User: The target is the bacterial flagellar basal body rod protein FlgB.

Target sequence: MSLFDSTQLALETAMRGASMRQELLTNNLANINTPGYQRQDLDFHSALKSAQASGVDPTEVSFRPSTDPTRTVRADGSGLDADQESATLAKNTLEYQALVQVLGARNTIMQIAMGVR

Starting nanobody, numbered sequentially along the chain: QVQLVESGGGLVQPGGSLRLSCAASGFTSEGDTILAMGWFRQAPGQGLEAVAAILVVIELTYYADSVKGRFTISRDNSKNTLYLQMNSLRAEDTAVYYCAALLSDRRNRGRPSDYWGQGTLVTVSS

Predicted structure:
Amino acid sequence: MSLFDSTQLALETAMRGASMRQELLTNNLANINTPGYQRQDLDFHSALKSAQASGVDPTEVSFRPSTDPTRTVRADGSGLDADQESATLAKNTLEYQALVQVLGARNTIMQIAMGVR
Amino acid sequence: QVQLVESGGGLVQPGGSLRLSCAASGFTSEGDTILAMGWFRQAPGQGLEAVAAILVVIELTYYADSVKGRFTISRDNSKNTLYLQMNSLRAEDTAVYYCAALLSDRRNRGRPSDYWGQGTLVTVSS
């Protein structure tokens, strides 16, 4: 298997994972005051690392959102920290933007690493 | 200015081992982000071949088929140093080995730029 095939598929899969996580984190903020709402998140990094260690095709990785019952919005509005959720969302946005930069790079190192030449 | 300096090359017998190092310096912590790093090689009369890479963004490693199981790429974040452990060396591994990095470079308005070291020679011969 060439270095390019595995790398490009993993990057595309990571972008899908980051995009899915973005939606979950956005929903957390949208429901910051919704009693009974349970915080959602996605650890796509661990899923990709496990697939690589097992030799599984990155495109076959299944992302499964998780909930944390201890992070449930209560009737008084407590349970989630809006500042922490905003910071996590911003970090995920930066990761997504970095993945887009790597995948779209046309410089020599990425073209060779992706197997274009 | 960003600099990559390779070391650890030399002459080794078939079946032997070498560990290459690449020290990275000259980037700013706030304006420059390492997106990927890798090792490349060029044998005499041949083109440049990717050997191994780390995608720093997602912390995954990749290897050329010809070196899988024999070479290990790793990185020491505290020293900004990239390593290539080369075991079970063969004559066909003889090449100049280059360290390379892909950065989101502040001077290029954050657009990715690649940087290359000067290379270190590895010779595998009896």

Reply: All structures and binding changes here come from a model's predictions for each variant, not from measurements.

User: The first round is Leu60→Phe in the binder's CDR2, where leucine rests against target Leu48, Lys49 and Gln52. Does it give FlgB a stronger partner than our template, the starting design?

Reply: No, a predicted equivalent, so the template stands. Phenylalanine keeps target Leu48 and Gln52 and exchanges Lys49 for Ala10, apparently an even trade.

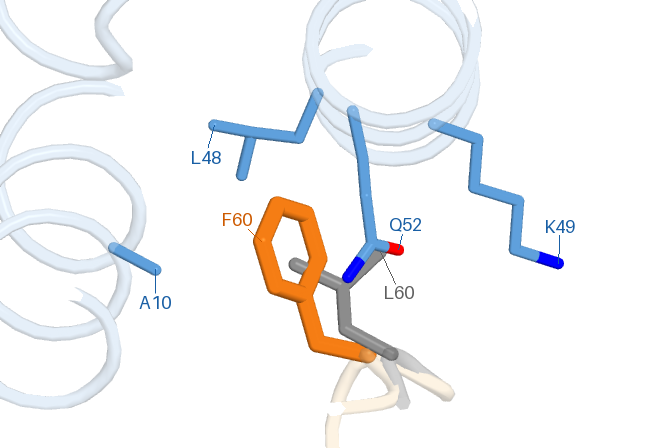
Leu60→Phe, with the old side chain gray, the new one orange, and target Ala10, Leu48, Lys49 and Gln52 blue. Each close-up shows one of several predicted models, with close polar atoms joined by dashes; the text goes by what most predictions agree on, which may be fewer bonds.

User: Binder Thr61 makes a backbone hydrogen bond to target Gln52. In which direction does Thr61→Glu push binding?

Reply: Predicted binding stays put, as does the template. The bond survives, probably because it does not depend on the side chain.

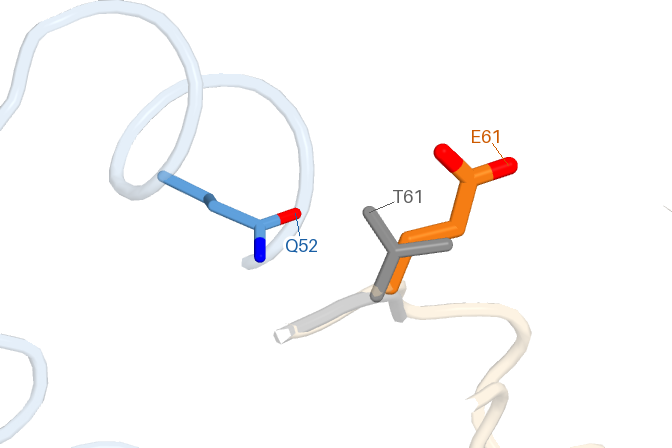
Thr61→Glu beside target Gln52.

User: Binder Tyr62 lies against target Leu3, Ser6 and Thr7. Is Tyr62→Ser affinity-enhancing, affinity-reducing or neutral?

Reply: Neutral in the model, so tyrosine stays. Serine still touches target Leu3 and hydrogen-bonds to Thr7, which may offset the lost ring packing. Binder Leu60 also lets go of target Lys49.

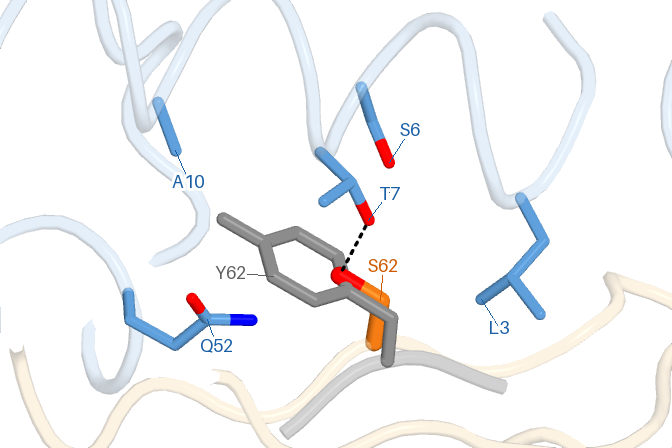
Tyr62→Ser with target Leu3, Ser6, Thr7, Ala10 and Gln52.

User: In CDR3, Asp114 touches target Asn107 and Ile109. Give a verdict on Asp114→Ile: tighter, looser or the same?

Reply: Tighter, by prediction, and this becomes the template. Isoleucine meets target Thr108 and Ile109, while binder Ala50 gains target Phe4 and binder Val57 gains target Val102. A nonpolar side chain probably suits the helical surface around target Ile109 better than a carboxylate, which is costly to shield from water.

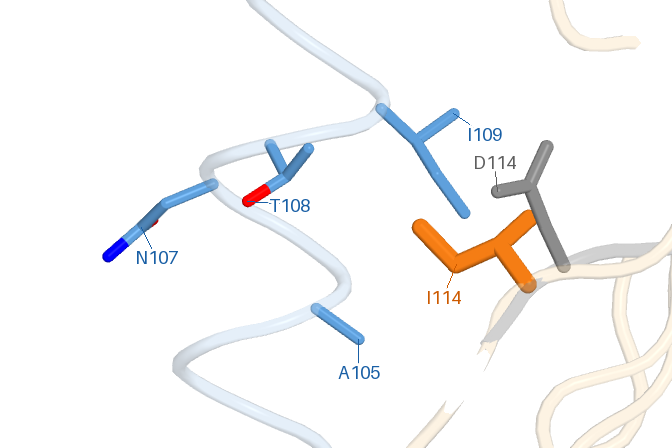
Asp114→Ile with target Ala105, Asn107, Thr108 and Ile109.

User: Also in CDR3, Ser104 only grazes target Gln101, and Arg109 has no lasting target contact. Predict the consequence of Ser104→Arg/Arg109→Leu for engagement.

Reply: Stronger engagement is expected, and both mutations join the template. Arg104 hydrogen-bonds to target Gln101, while Leu109 finds no steady partner. Arginine's reach may help, but the mutations come together, so neither can take the credit alone.

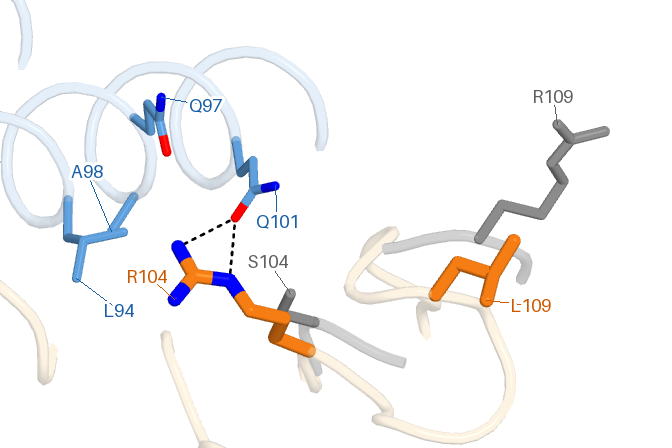
Ser104→Arg/Arg109→Leu with target Leu94, Gln97, Ala98 and Gln101.

User: Leu102 in CDR3 sits against target Val102 and Ala105. Does Leu102→Tyr make a stronger partner than the template?

Reply: No, a far weaker one in the prediction, so leucine stays. Tyrosine keeps both contacts, touches target Gln101 and hydrogen-bonds to its backbone. However, binder Ile114 loses target Ala105, and binder Trp116 loses target Ile109. The larger ring may disrupt neighboring packing that is worth more than the new bond.

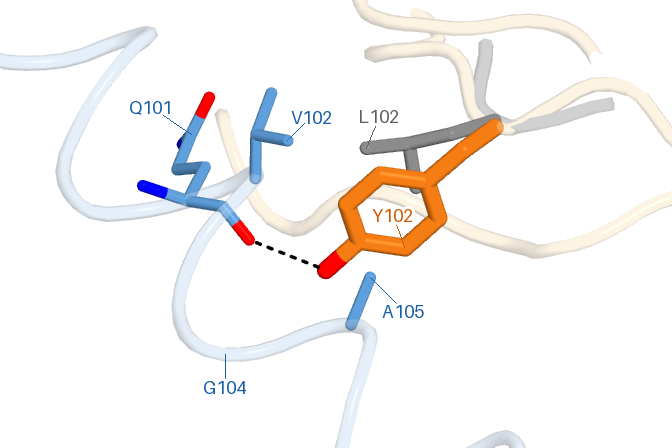
Leu102→Tyr with target Gln101, Val102, Gly104 and Ala105.

User: Binder Leu60 still contacts target Leu48, Lys49 and Gln52. Which way does Leu60→Trp push binding?

Reply: Downward, as modelled, and the mutation is dropped. Tryptophan touches target Ala10, Gln52 and Pro58. Among other shifts, binder Val57 trades target Ala98 and Val102 for Glu95, and binder Ala50 loses target Phe4. Since phenylalanine is tolerated, the larger double ring may exceed the available room.

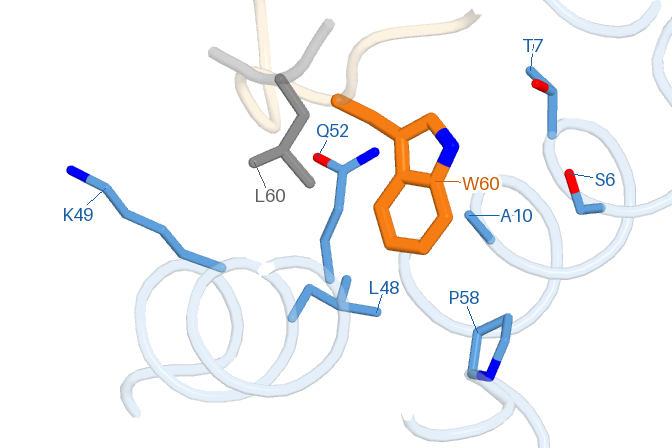
Leu60→Trp with target residues including Ala10, Leu48, Lys49, Gln52 and Pro58.

User: Gly110 in CDR3 just brushes target Gln101. Classify Gly110→Leu as affinity-enhancing, affinity-reducing or neutral.

Reply: It is predicted to be affinity-enhancing and enters the template. Leucine itself still hardly reaches the target, but binder Leu109 gains a backbone hydrogen bond to target Gln101. In CDR1, Leu35 exchanges target Gln101 for Ala98, and binder Ala36 gains target Val102. Replacing flexible glycine may help indirectly by reshaping the loop.

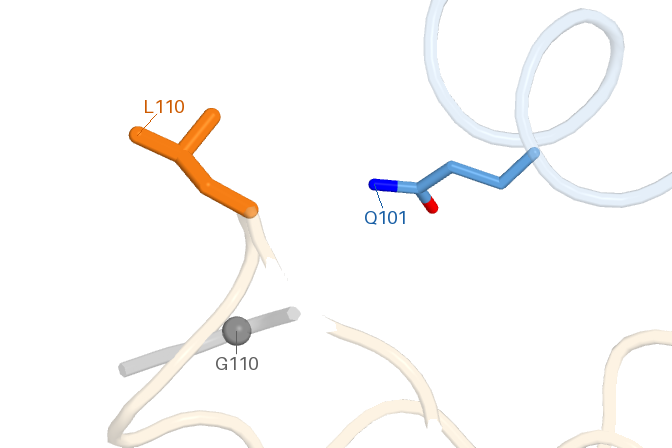
Gly110→Leu near target Gln101, with the old binder laid onto the new pose.

User: Binder Thr61 retains its backbone bond to target Gln52. Is binding tighter, looser or the same with Thr61→Lys?

Reply: The same, by prediction, so threonine remains. The bond persists, and tolerance of either charge suggests this side chain matters little.

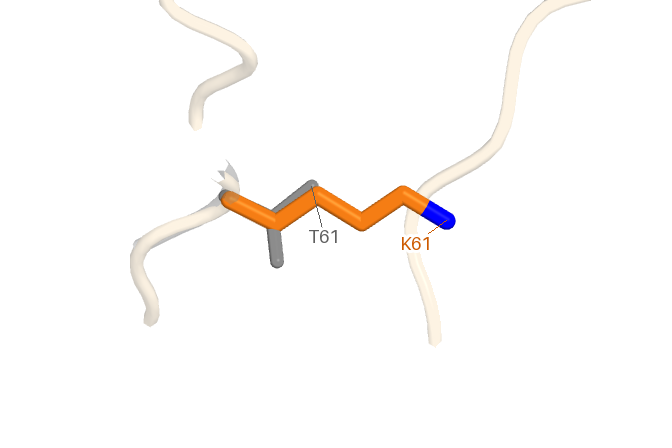
Thr61→Lys, with no target residue close enough to be drawn.

User: Leu55 in CDR2 nestles against target Thr7 and Leu11. What does Leu55→Phe mean for engagement?

Reply: Much weaker engagement is expected, so the template is unchanged. Phenylalanine keeps both contacts and adds target Val102, and binder Ile58 gains target Leu99. Yet binder Ala36 loses target Val102, and binder Tyr62 loses target Ser6 and Ala10. The ring plausibly crowds a site that leucine already fills.

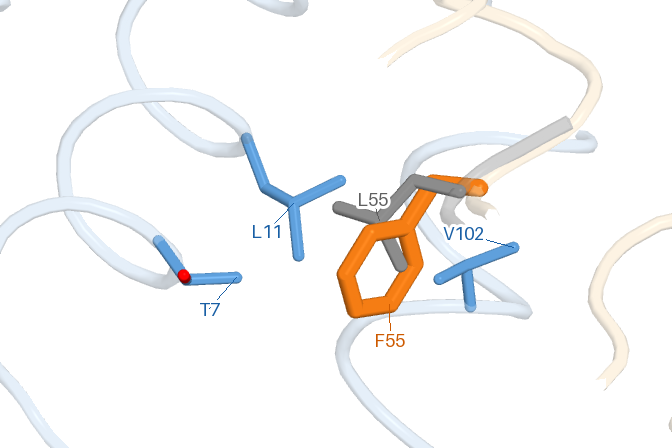
Leu55→Phe with target Thr7, Leu11 and Val102.

User: Binder Ile114 now spans target Ala105, Thr108 and Ile109. Does Ile114→Val give FlgB a stronger partner?

Reply: No, a weaker one in the model, so isoleucine stays. Valine reaches only target Ile109, and binder Ala36 loses target Val102. Nonpolar character alone seems insufficient, with isoleucine's extra carbon covering more of the helix.

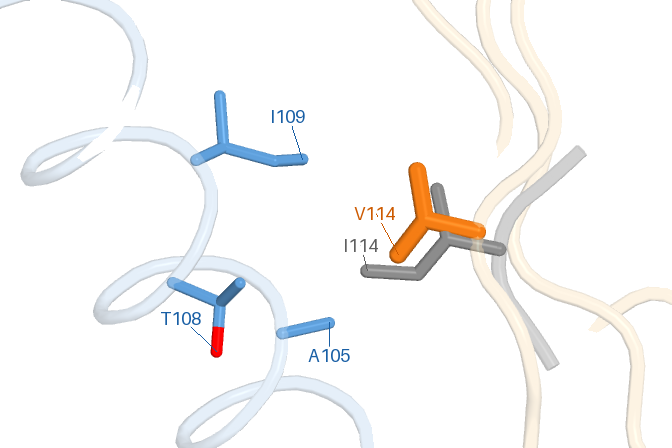
Ile114→Val with target Ala105, Thr108 and Ile109.

User: Val57 in CDR2 touches target Ala98 and Leu99. In which direction does Val57→Arg move binding?

Reply: Sharply downward in the prediction, so valine is kept. The model finds no reliable arrangement from which to read new contacts. A long, charged side chain probably fits this nonpolar patch poorly.

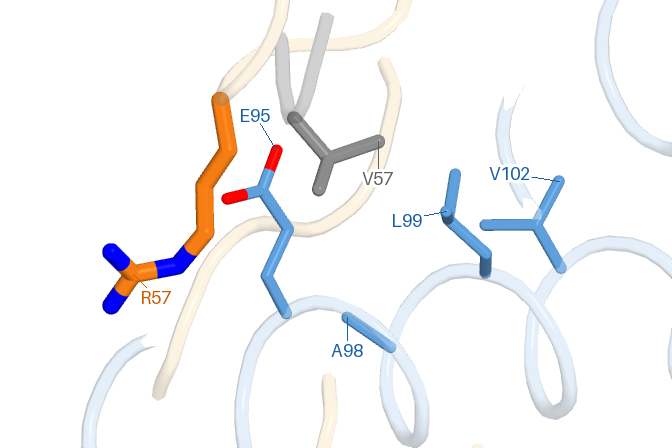
Val57→Arg with target Glu95, Ala98, Leu99 and Val102.

User: Pro112 in CDR3 leans on target Gln101. How would you classify the effect of Pro112→Leu on affinity?

Reply: Strongly affinity-reducing, as computed, so proline stays. Leucine still touches target Gln101, but binder Leu35, Ala36 and Ile114 lose target Ala98, Val102 and Ala105, respectively. Proline's rigid ring may hold the loop in a shape that supports those contacts.

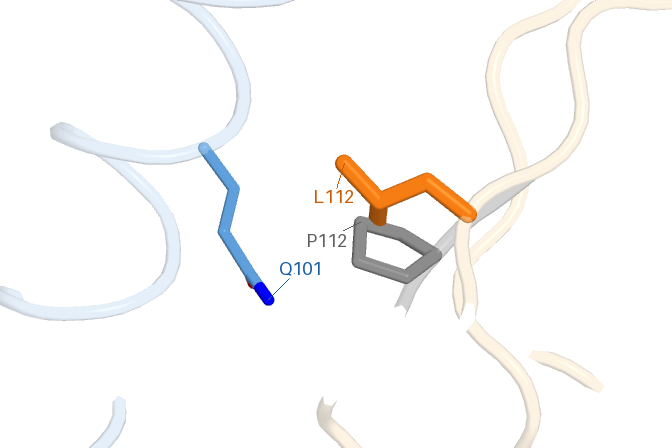
Pro112→Leu beside target Gln101.

User: Ala36 in CDR1 contacts target Val102. What is the verdict on Ala36→Met: tighter, looser or the same?

Reply: Looser, by prediction, and it is not adopted. Methionine touches the same target residue, so the contacts do not explain the decline.

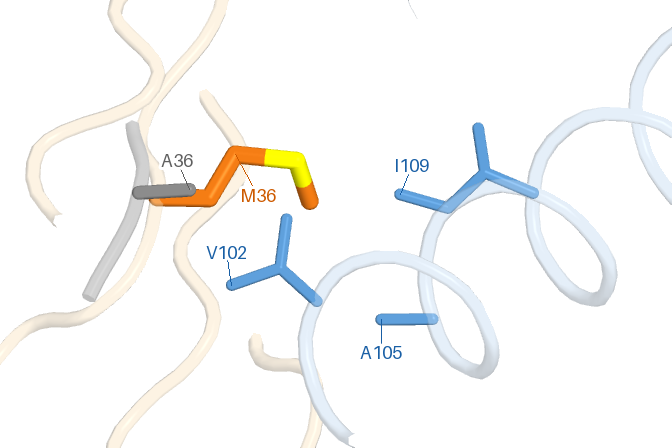
Ala36→Met with target Val102, Ala105 and Ile109.

User: Binder Leu102 still rests on target Val102 and Ala105. Predict how Leu102→Arg affects engagement.

Reply: Far weaker engagement is expected, and leucine again remains. No dependable pose emerges. Taken with tyrosine, this suggests the nonpolar site disfavors larger, more polar side chains.

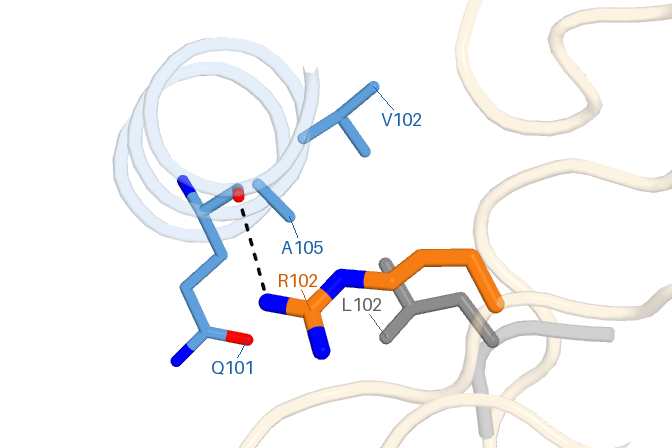
Leu102→Arg with target Gln101, Val102 and Ala105.

User: Binder Arg104 hydrogen-bonds to target Gln101. Does Arg104→His make a stronger partner?

Reply: No, a predicted weaker one, so arginine stays. Histidine also bonds to target Gln101, but binder Ala36 loses target Val102. Arginine's length or charge may matter beyond the bond itself.

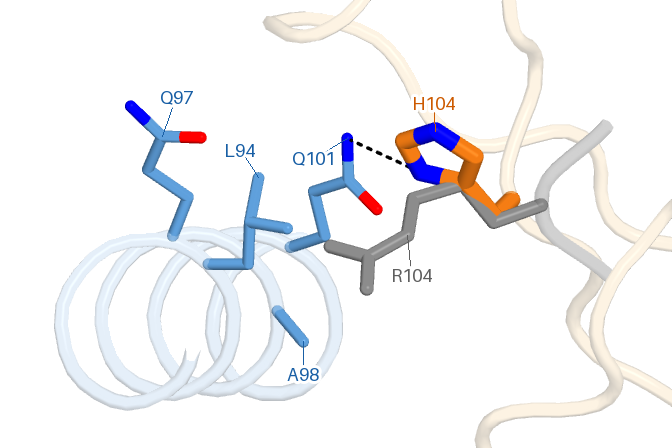
Arg104→His with target Leu94, Gln97, Ala98 and Gln101.

User: In the template, Ala36 still meets target Val102. Which way does Ala36→Ile push binding?

Reply: Steeply downward in the model, so alanine is kept. The pose is too uncertain to assign contacts. Space is probably tight here, and isoleucine, branched near the backbone, may adapt even less well than flexible methionine.

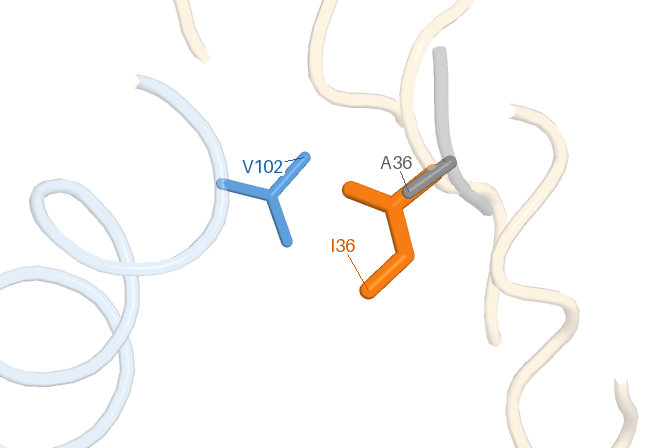
Ala36→Ile beside target Val102.

User: Which design is best overall?

Reply: The one carrying Ser104→Arg/Arg109→Leu/Gly110→Leu/Asp114→Ile. It is predicted to bind far better than the start, with a confidently modelled interface.

Final sequence: QVQLVESGGGLVQPGGSLRLSCAASGFTSEGDTILAMGWFRQAPGQGLEAVAAILVVIELTYYADSVKGRFTISRDNSKNTLYLQMNSLRAEDTAVYYCAALLRDRRNLLRPSIYWGQGTLVTVSS

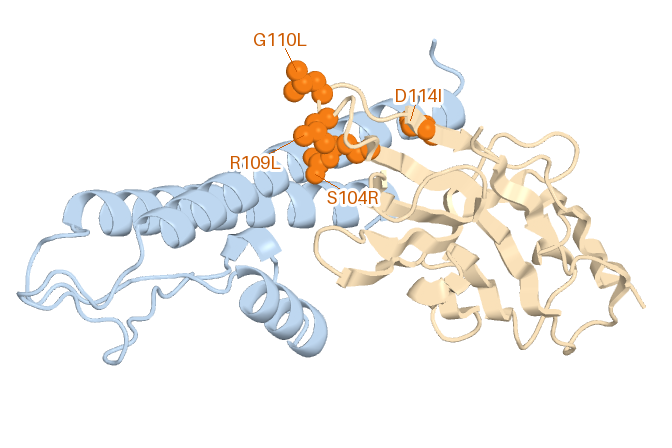
The whole final complex, with the target pale blue, the binder pale orange and the side chains that differ from the start as orange spheres.

User: What does this target want from a binder?

Reply: The predictions favor closely fitted nonpolar side chains along its helices. Binder Leu35, Ala36, Val57 and Leu102 cover target Ala98, Leu99, Val102 and Ala105. Binder Ile114, preferred over aspartate or valine, joins framework Phe40 and Trp116 around target Ile109. Binder Ala50, Leu55 and Tyr62 cover the target's N-terminal helix.

Polar contacts complete the modelled interface. Target Gln101 bonds to binder Arg104 and the Leu109 backbone, while binder Glu59 forms a salt bridge with target Lys49, though no mutation tests that pair. In CDR3, Leu110 and Pro112 are favored, possibly for loop shape.

The binder tolerates phenylalanine at 60, either charge at 61 and serine at 62, without predicted gain. The predictions argue against extra bulk at 36, 55 and 102, tryptophan at 60, arginine at 57 or 102, histidine at 104 and leucine at 112.